The target was a PemK/MazF family toxin of a type II toxin-antitoxin system from Euzebyales.

Target sequence: MVSRGEIHWHEVEEAGRRPVLVLTADALAPVLRRVLVAGLTTTVRGVDTEVAVGSDDGLPRDGAVNLLDVRGVPAALLVERLAVLRPDRMRAVWTRWRSPPDADR

Starting minibinder sequence: DFEEKMKNFYDDIKETKEKIKKLLKKKPFTKKDKKKARYAYIWLIWLYSDAYDELKDYIKNNDDDDIEEFKKELKKLRKDFKKLAKEYDELDKR

Structure prediction before any mutation:
């Protein structure tokens, strides 16, 4: 089971596994549900489309959520919860993801 | 810069591998040591994923005389990455 604000290993066949933040566990689909995720990066640029994350969230190092890397993935490929984002950082993610490019993102 | 980014990735990978090696050799190997090793593996796998992506993007977007050597490097990163994922998954058995 995956919930919004969780950081998971996402299994990618060609590239192996990478950390992603669950943005919505949308109730739209059954067991083959796709969930919206944002990728994490170790190369932080400090731009408005990034939200800082790190050890305070339970990660081993500092990095960022990259809100330009949002995609739908099958929930079955979210194989392990790594961390849960702090509520204040999750609110920042929601604010930046929804504004100003919110409706079609 | 691509060359500097890759050098930084490989330096961090080397450092993290050395940390993991030291943790796995400790006697006794405590539950606290296992948690530290798990965190170090998470970091290492994250580094590999970003290094893989950076190299893959470079190969895709550039016409470099060394492109075939970079493709070999990408395959090695993928192989190492799969090995690390297996080691990580087996850490709980220690």
């Amino acid at each position: 089971m995956v919930s919004r604000g969780e950081i998971h290993w996402h299994e990618v066949e060609e590239a192996g596994r990478r950390p992603v933040l669950v943005l919505t566990a949308d109730a739209l689909a059954p067991v083959l549900r796709r969930v919206l995720v944002a990728g994490l990066t170790t190369t932080v640029r400090g731009v408005d489309t990034e939200v800082a994350v790190g050890s305070d969230d339970g990660l081993p190092r500092d990095g960022a959520v990259n809100l330009l890397d949002v995609r739908g993935v099958p929930a079955a490929l979210l194989v392990e919860r790594l961390a849960v984002l702090r509520p204040d950082r999750m609110r920042a993610v929601w604010t930046r993801w929804r504004s100003p490019p919110d409706a079609d993102r | 810069d691509f060359e500097e980014k890759m050098k930084n990735f490989y330096d961090d990978i080397k450092e993290t591998k050395e940390k993991i090696k030291k943790l796995l050799k400790k006697k006794p190997f405590t539950k606290k040591d296992k948690k530290k090793a798990r965190y170090a593996y998470i970091w290492l796998i994250w580094l590999y994923s970003d290094a893989y992506d950076e190299l893959k993007d470079y190969i895709k977007n550039n016409d470099d005389d060394d492109i075939e050597e970079f493709k070999k490097e990408l395959k090695k990163l993928r192989k190492d990455f799969k090995k690390l994922a297996k080691e990580y998954d087996e850490l709980d058995k220690r």

All structures and binding outcomes here were computed, and none was measured.

## Candidate 1: Lys5

With glutamine in place of Lys5, on the binder's first helix, predicted binding rose. The starting design had no reliable placement on the target, whereas this one settled with Gln5 hydrogen-bonded to target Thr43. A neutral amide plausibly suited that site better than a long, positive side chain. This became the baseline.

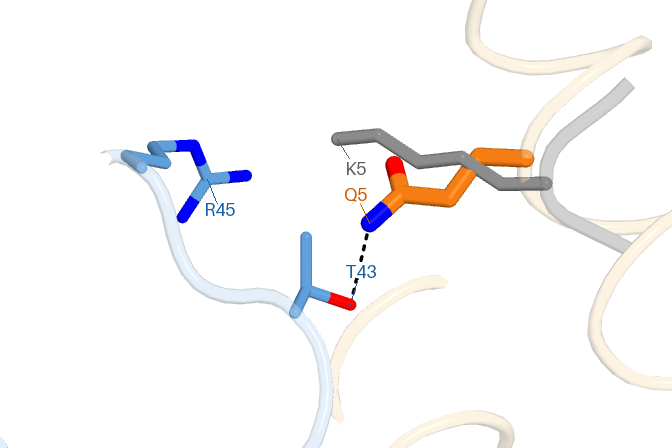
Glutamine (orange) in place of Lys5 (gray), with target Thr43 and Arg45 (blue). Throughout, dashed lines are the polar contacts of just the one model drawn; some don't hold up in repeat predictions, and the text doesn't count them.

## Candidate 2: Asp50

Serine in place of Asp50: a far worse binder by prediction, and not kept. From the second helix, the aspartate had rested against target Thr41 and Thr42, hydrogen-bonding to both the backbone and side chain of Thr42. The serine variant found no convincing pose, perhaps because one short hydroxyl could not replace the carboxylate.

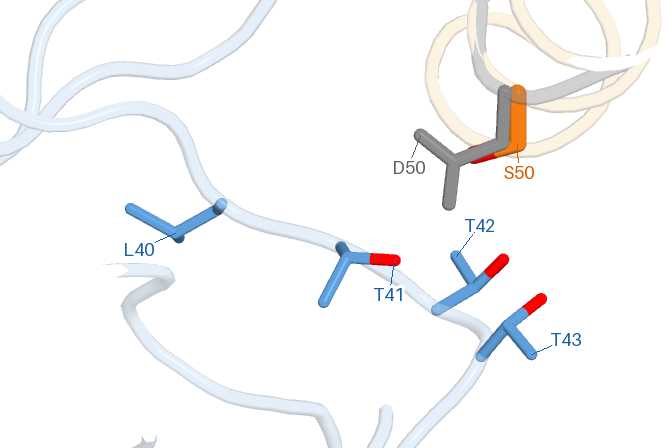
Serine in place of Asp50, overlaid on the baseline pose by target Thr41 and Thr42.

## Candidate 3: Asp50

Leucine in place of Asp50 seemed strongly unfavorable to predicted binding, and was dropped. The binder's placement became uncertain. Leucine branches much as aspartate does but cannot hydrogen-bond through its side chain, suggesting that shape alone did not satisfy target Thr42.

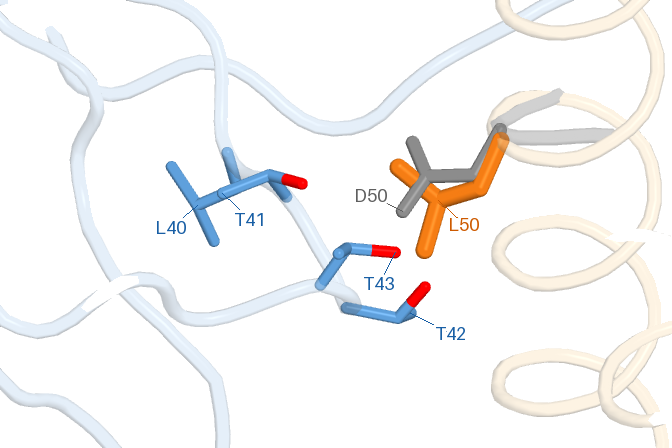
Leucine in place of Asp50, overlaid on the baseline pose by target Thr41 and Thr42.

## Candidate 4: Asp50

In the modelled complex, the variant with glutamine in place of Asp50 bound far less favorably than the baseline, which stood. No dependable pose emerged. Glutamine can hydrogen-bond, but it is longer and uncharged, and either difference could have spoiled the fit to target Thr42.

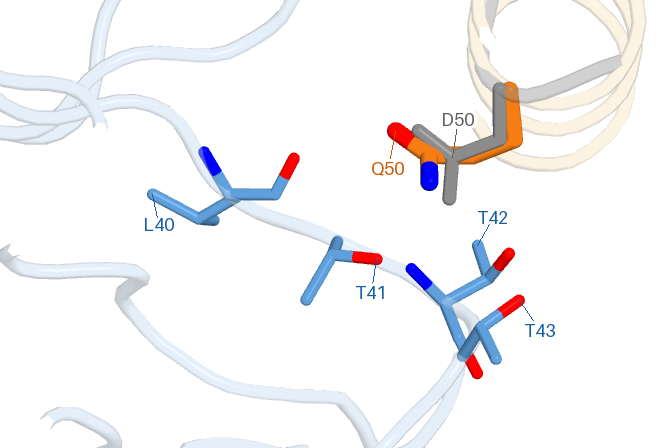
Glutamine in place of Asp50, overlaid on the baseline pose by target Thr41 and Thr42.

## Candidate 5: Asp89

The variant with glycine in place of Asp89 was predicted to associate far less readily, and was discarded. This third-helix aspartate had formed a salt bridge with target Arg17, despite lying near the like-charged target Glu80. Glycine left no clear pose; losing the bridge, and possibly loosening the helix, apparently outweighed any relief from repulsion.

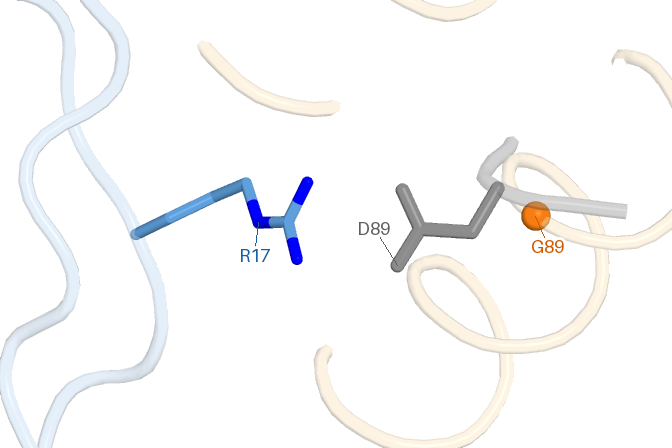
Glycine in place of Asp89, overlaid on the baseline pose by target Arg17.

## Candidate 6: Tyr39

I'd call arginine in place of Tyr39 a heavy loss for predicted binding, and the baseline stayed. The tyrosine, on the second helix, had leaned against target Pro60, and with arginine the binder could not be placed reliably. A positive charge may have been unwelcome so near target Arg61.

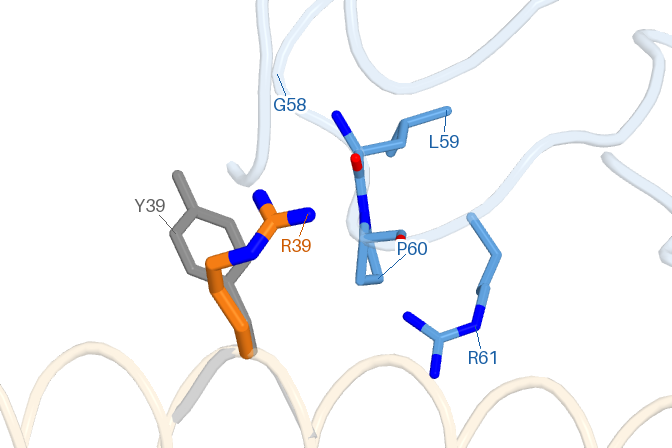
Arginine in place of Tyr39, overlaid on the baseline pose by target Pro60 and Arg61.

## Candidate 7: Arg78

With leucine in place of Arg78, predicted binding fell sharply, so arginine stayed. From the third helix it had lain against target Glu14 and hydrogen-bonded to that residue's backbone. The leucine variant had no settled pose, plausibly because it lacked both the reach and the hydrogen-bond donor.

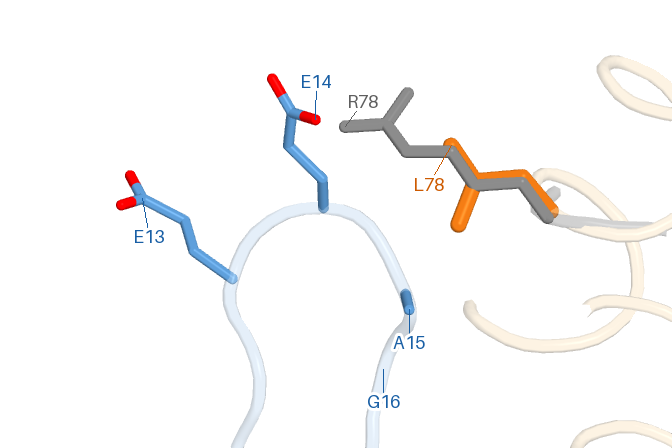
Leucine in place of Arg78, overlaid on the baseline pose by target Glu14 and Ala15.

## Candidate 8: Asp50

Alanine in place of Asp50: a much poorer predicted binder, also set aside. No trustworthy pose remained. Alanine suits a helix well, so the likelier problem was that its methyl group offered no hydrogen bonds to target Thr42.

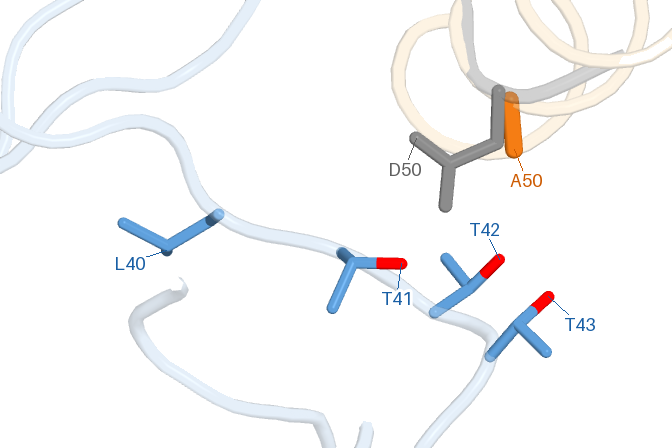
Alanine in place of Asp50, overlaid on the baseline pose by target Thr41 and Thr42.

## Candidate 9: Gln5

Glutamate in place of Gln5 appeared highly unfavorable to computed binding, and glutamine was retained. The pose that had included the hydrogen bond to target Thr43 became uncertain. Since neither lysine nor glutamate supported a clear pose, I inferred a preference for the neutral amide, which can both donate and accept hydrogen bonds.

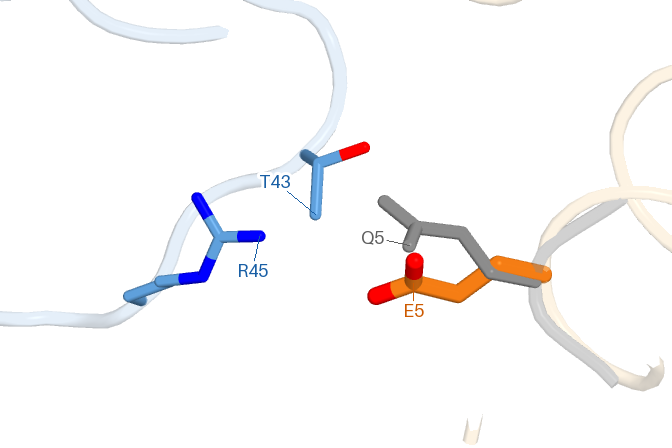
Glutamate in place of Gln5, overlaid on the baseline pose by target Thr43 and Arg45.

## Candidate 10: Asp12 and Tyr39

As modelled, the variant with glutamate in place of Asp12 and glutamine in place of Tyr39 bound far more favorably, and became the baseline. On the first helix, Asp12 had made no lasting contact, while the longer Glu12 just grazed target Arg61. Gln39 kept the tyrosine's contact with target Pro60 and added a hydrogen bond to the backbone of target Gly58. Elsewhere, binder Asp50 lost its packing against target Thr41. The new hydrogen bond was a tempting explanation, but the edits came together, so neither could take the credit alone.

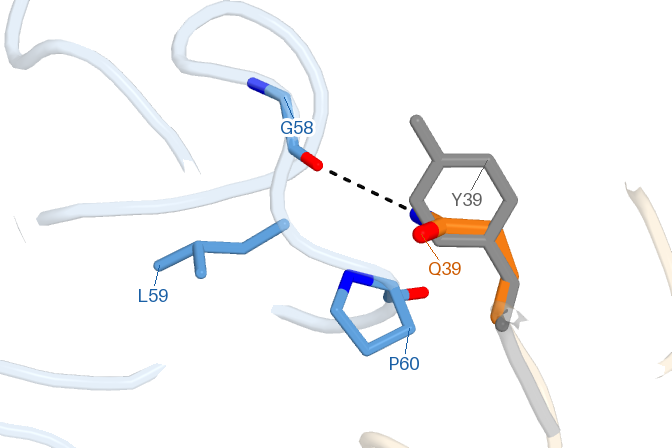
Glutamine in place of Tyr39, with target Gly58, Leu59 and Pro60.

## Candidate 11: Ser49

The variant with glycine in place of Ser49 was predicted to associate more readily, and the edit was carried forward. Serine, on the second helix, had pressed against target Arg18, which glycine only brushed. Glycine usually costs helix stability, and the contacts did not explain the gain, though it may have relieved crowding.

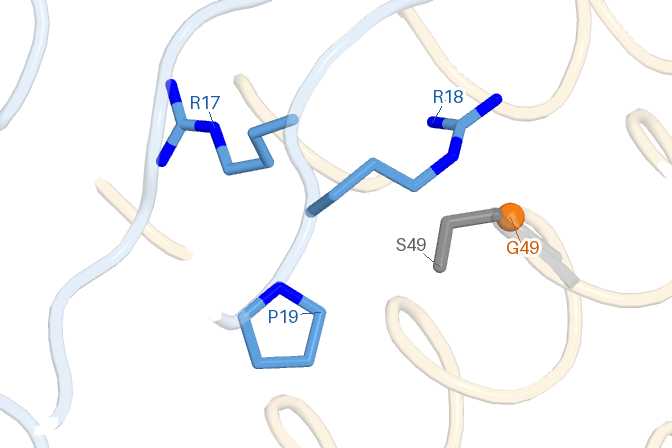
Glycine in place of Ser49, with target Arg17, Arg18 and Pro19.

## Candidate 12: Arg38

I'd count tyrosine in place of Arg38 as a large setback for predicted binding, and it was not adopted. The second-helix arginine had formed a salt bridge with target Glu80, whereas the uncharged tyrosine found no consistent partner. Neighboring binder Gln39 also lost its hydrogen bond to target Gly58, so the bridge may have helped position this turn of helix.

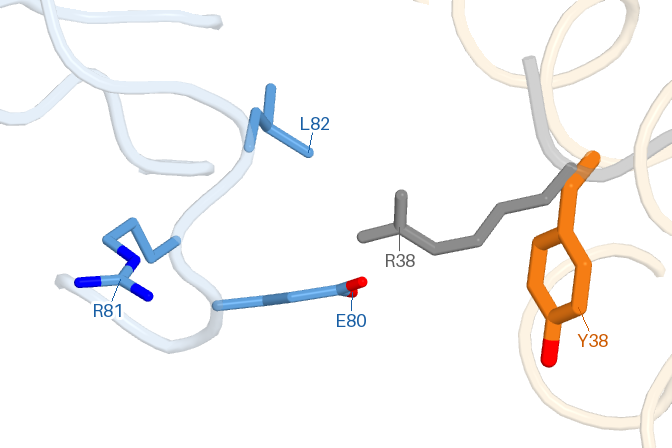
Tyrosine in place of Arg38, with target Glu80, Arg81 and Leu82.

## Candidate 13: Tyr88

With arginine in place of Tyr88, computed binding dropped steeply, and the baseline held. This third-helix tyrosine had both packed against and hydrogen-bonded to target Trp9 and Glu80. Arginine might have paired with that glutamate, yet no reliable pose formed, suggesting that the ring and its hydroxyl mattered more than complementary charge.

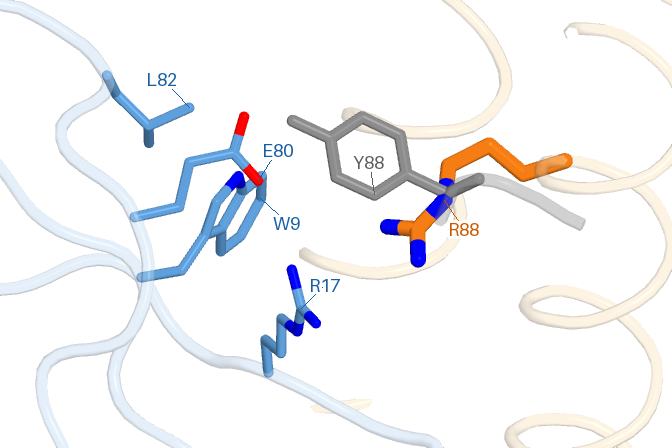
Arginine in place of Tyr88, with target Trp9, Arg17, Glu80 and Leu82.

## Candidate 14: Asp50

Histidine in place of Asp50: a far weaker binder in the prediction, so aspartate remained. The binder again lacked a definite placement. Small, hydrophobic, amide and now aromatic replacements had all failed, which pointed to a need for a short carboxylate against target Thr42.

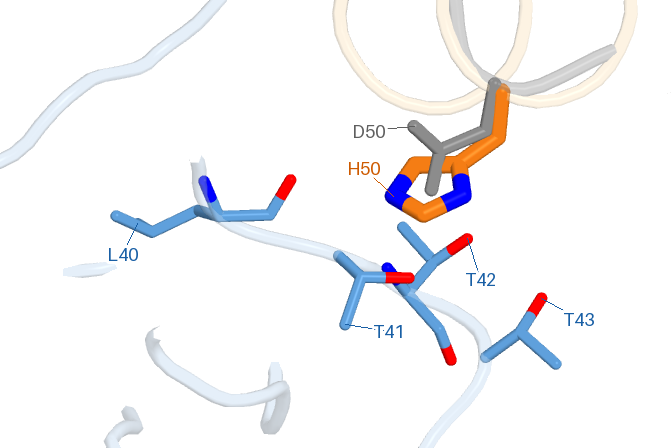
Histidine in place of Asp50, overlaid on the baseline pose by target Thr41 and Thr42.

## Candidate 15: Ala85

Glutamate in place of Ala85 seemed favorable to predicted binding, and joined the baseline. From the third helix, alanine had scarcely reached target Arg17. Glutamate lay against that arginine, formed a salt bridge with it and hydrogen-bonded to its backbone. The added length and charge apparently more than made up for binder Phe81 losing its own contact with the same arginine.

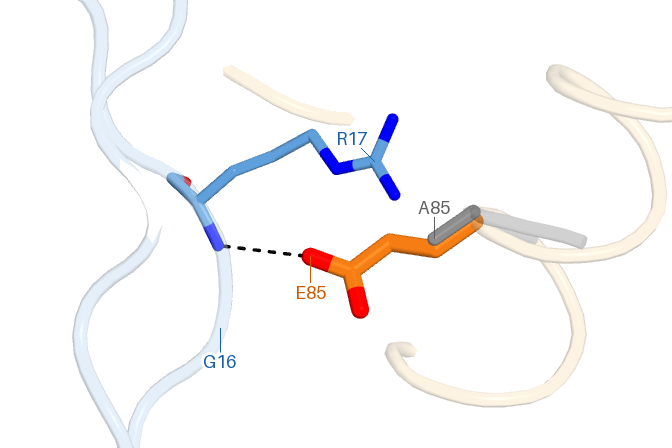
Glutamate in place of Ala85, with target Gly16 and Arg17.

## Candidate 16: Arg78

In the modelled complex, the variant with lysine in place of Arg78 bound about as favorably as the baseline, which was left unchanged. Lysine kept the hydrogen bond to the backbone of target Glu14 and gained a salt bridge to its side chain, but gave up packing against target Glu14 and Ala15. Set beside the leucine result, this suggested that a long, positive hydrogen-bond donor was what counted.

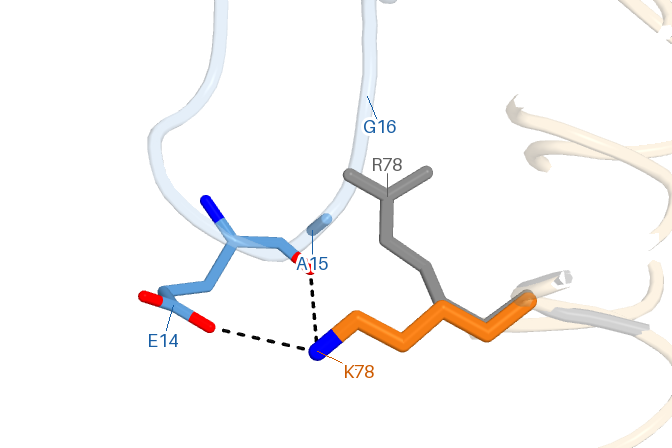
Lysine in place of Arg78, with target Glu14, Ala15 and Gly16.

## Candidate 17: Ile45 and Tyr88

The variant with phenylalanine in place of Ile45 and tryptophan in place of Tyr88 was predicted to associate far less readily, and neither edit was kept. Ile45, on the second helix, had nestled against target Trp9 and Arg17, while Tyr88 had engaged target Trp9 and Glu80. No credible pose survived. The larger side chains may have crowded that shared tryptophan, or the tyrosine hydroxyl may have been missed; the effects could not be separated.

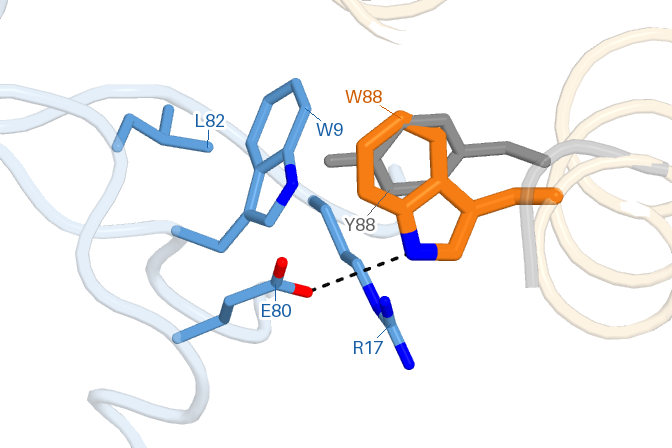
Tryptophan in place of Tyr88, with target Trp9, Arg17, Glu80 and Leu82.

## What the predictions favored

The best design was candidate 15, predicted to bind far better than the start. It carried Gln5, Glu12, Gln39, Gly49 and Glu85.

Final sequence: DFEEQMKNFYDEIKETKEKIKKLLKKKPFTKKDKKKARQAYIWLIWLYGDAYDELKDYIKNNDDDDIEEFKKELKKLRKDFKKLEKEYDELDKR

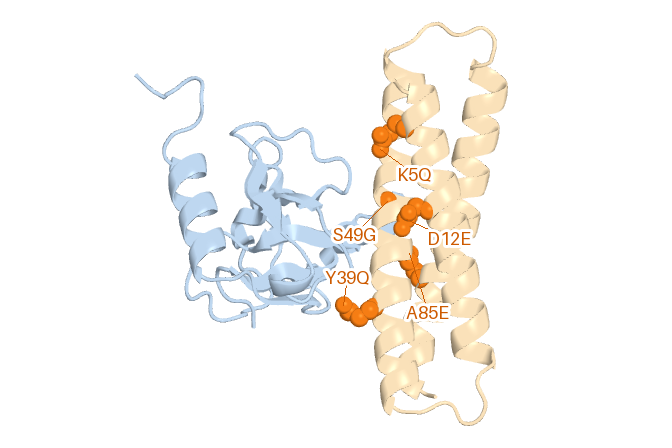
The final complex, with the target pale blue, the binder pale orange and the side chains that differ from the start as orange spheres.

The predictions favored a hydrophobic face on the binder's second helix, with Ile42 and Ile45 against target Trp9, Trp43 against target Pro60, and Trp46 over target Pro19, Leu40 and Leu59. None of these was edited alone, so their importance rested mainly on modelled contacts.

Around that face, the predictions called for specific polar groups on the binder: aspartate at 50 for target Thr42, tyrosine at 88 for target Trp9 and Glu80, and glutamine at 5 for target Thr43. Glutamine at 39 and glutamate at 12 were favored as a pair, ending with a hydrogen bond to target Gly58 and a salt bridge to target Arg61, respectively. Charges did best when matched locally, with acids at 85 and 89 for target Arg17, arginine at 38 for target Glu80, and arginine or lysine at 78 for target Glu14. At 49, glycine was preferred to serine.

On the binder, the predictions argued against replacing Asp50 or Tyr88, putting a charge at 5 or arginine at 39, and removing the charged side chains at 38, 78 or 89.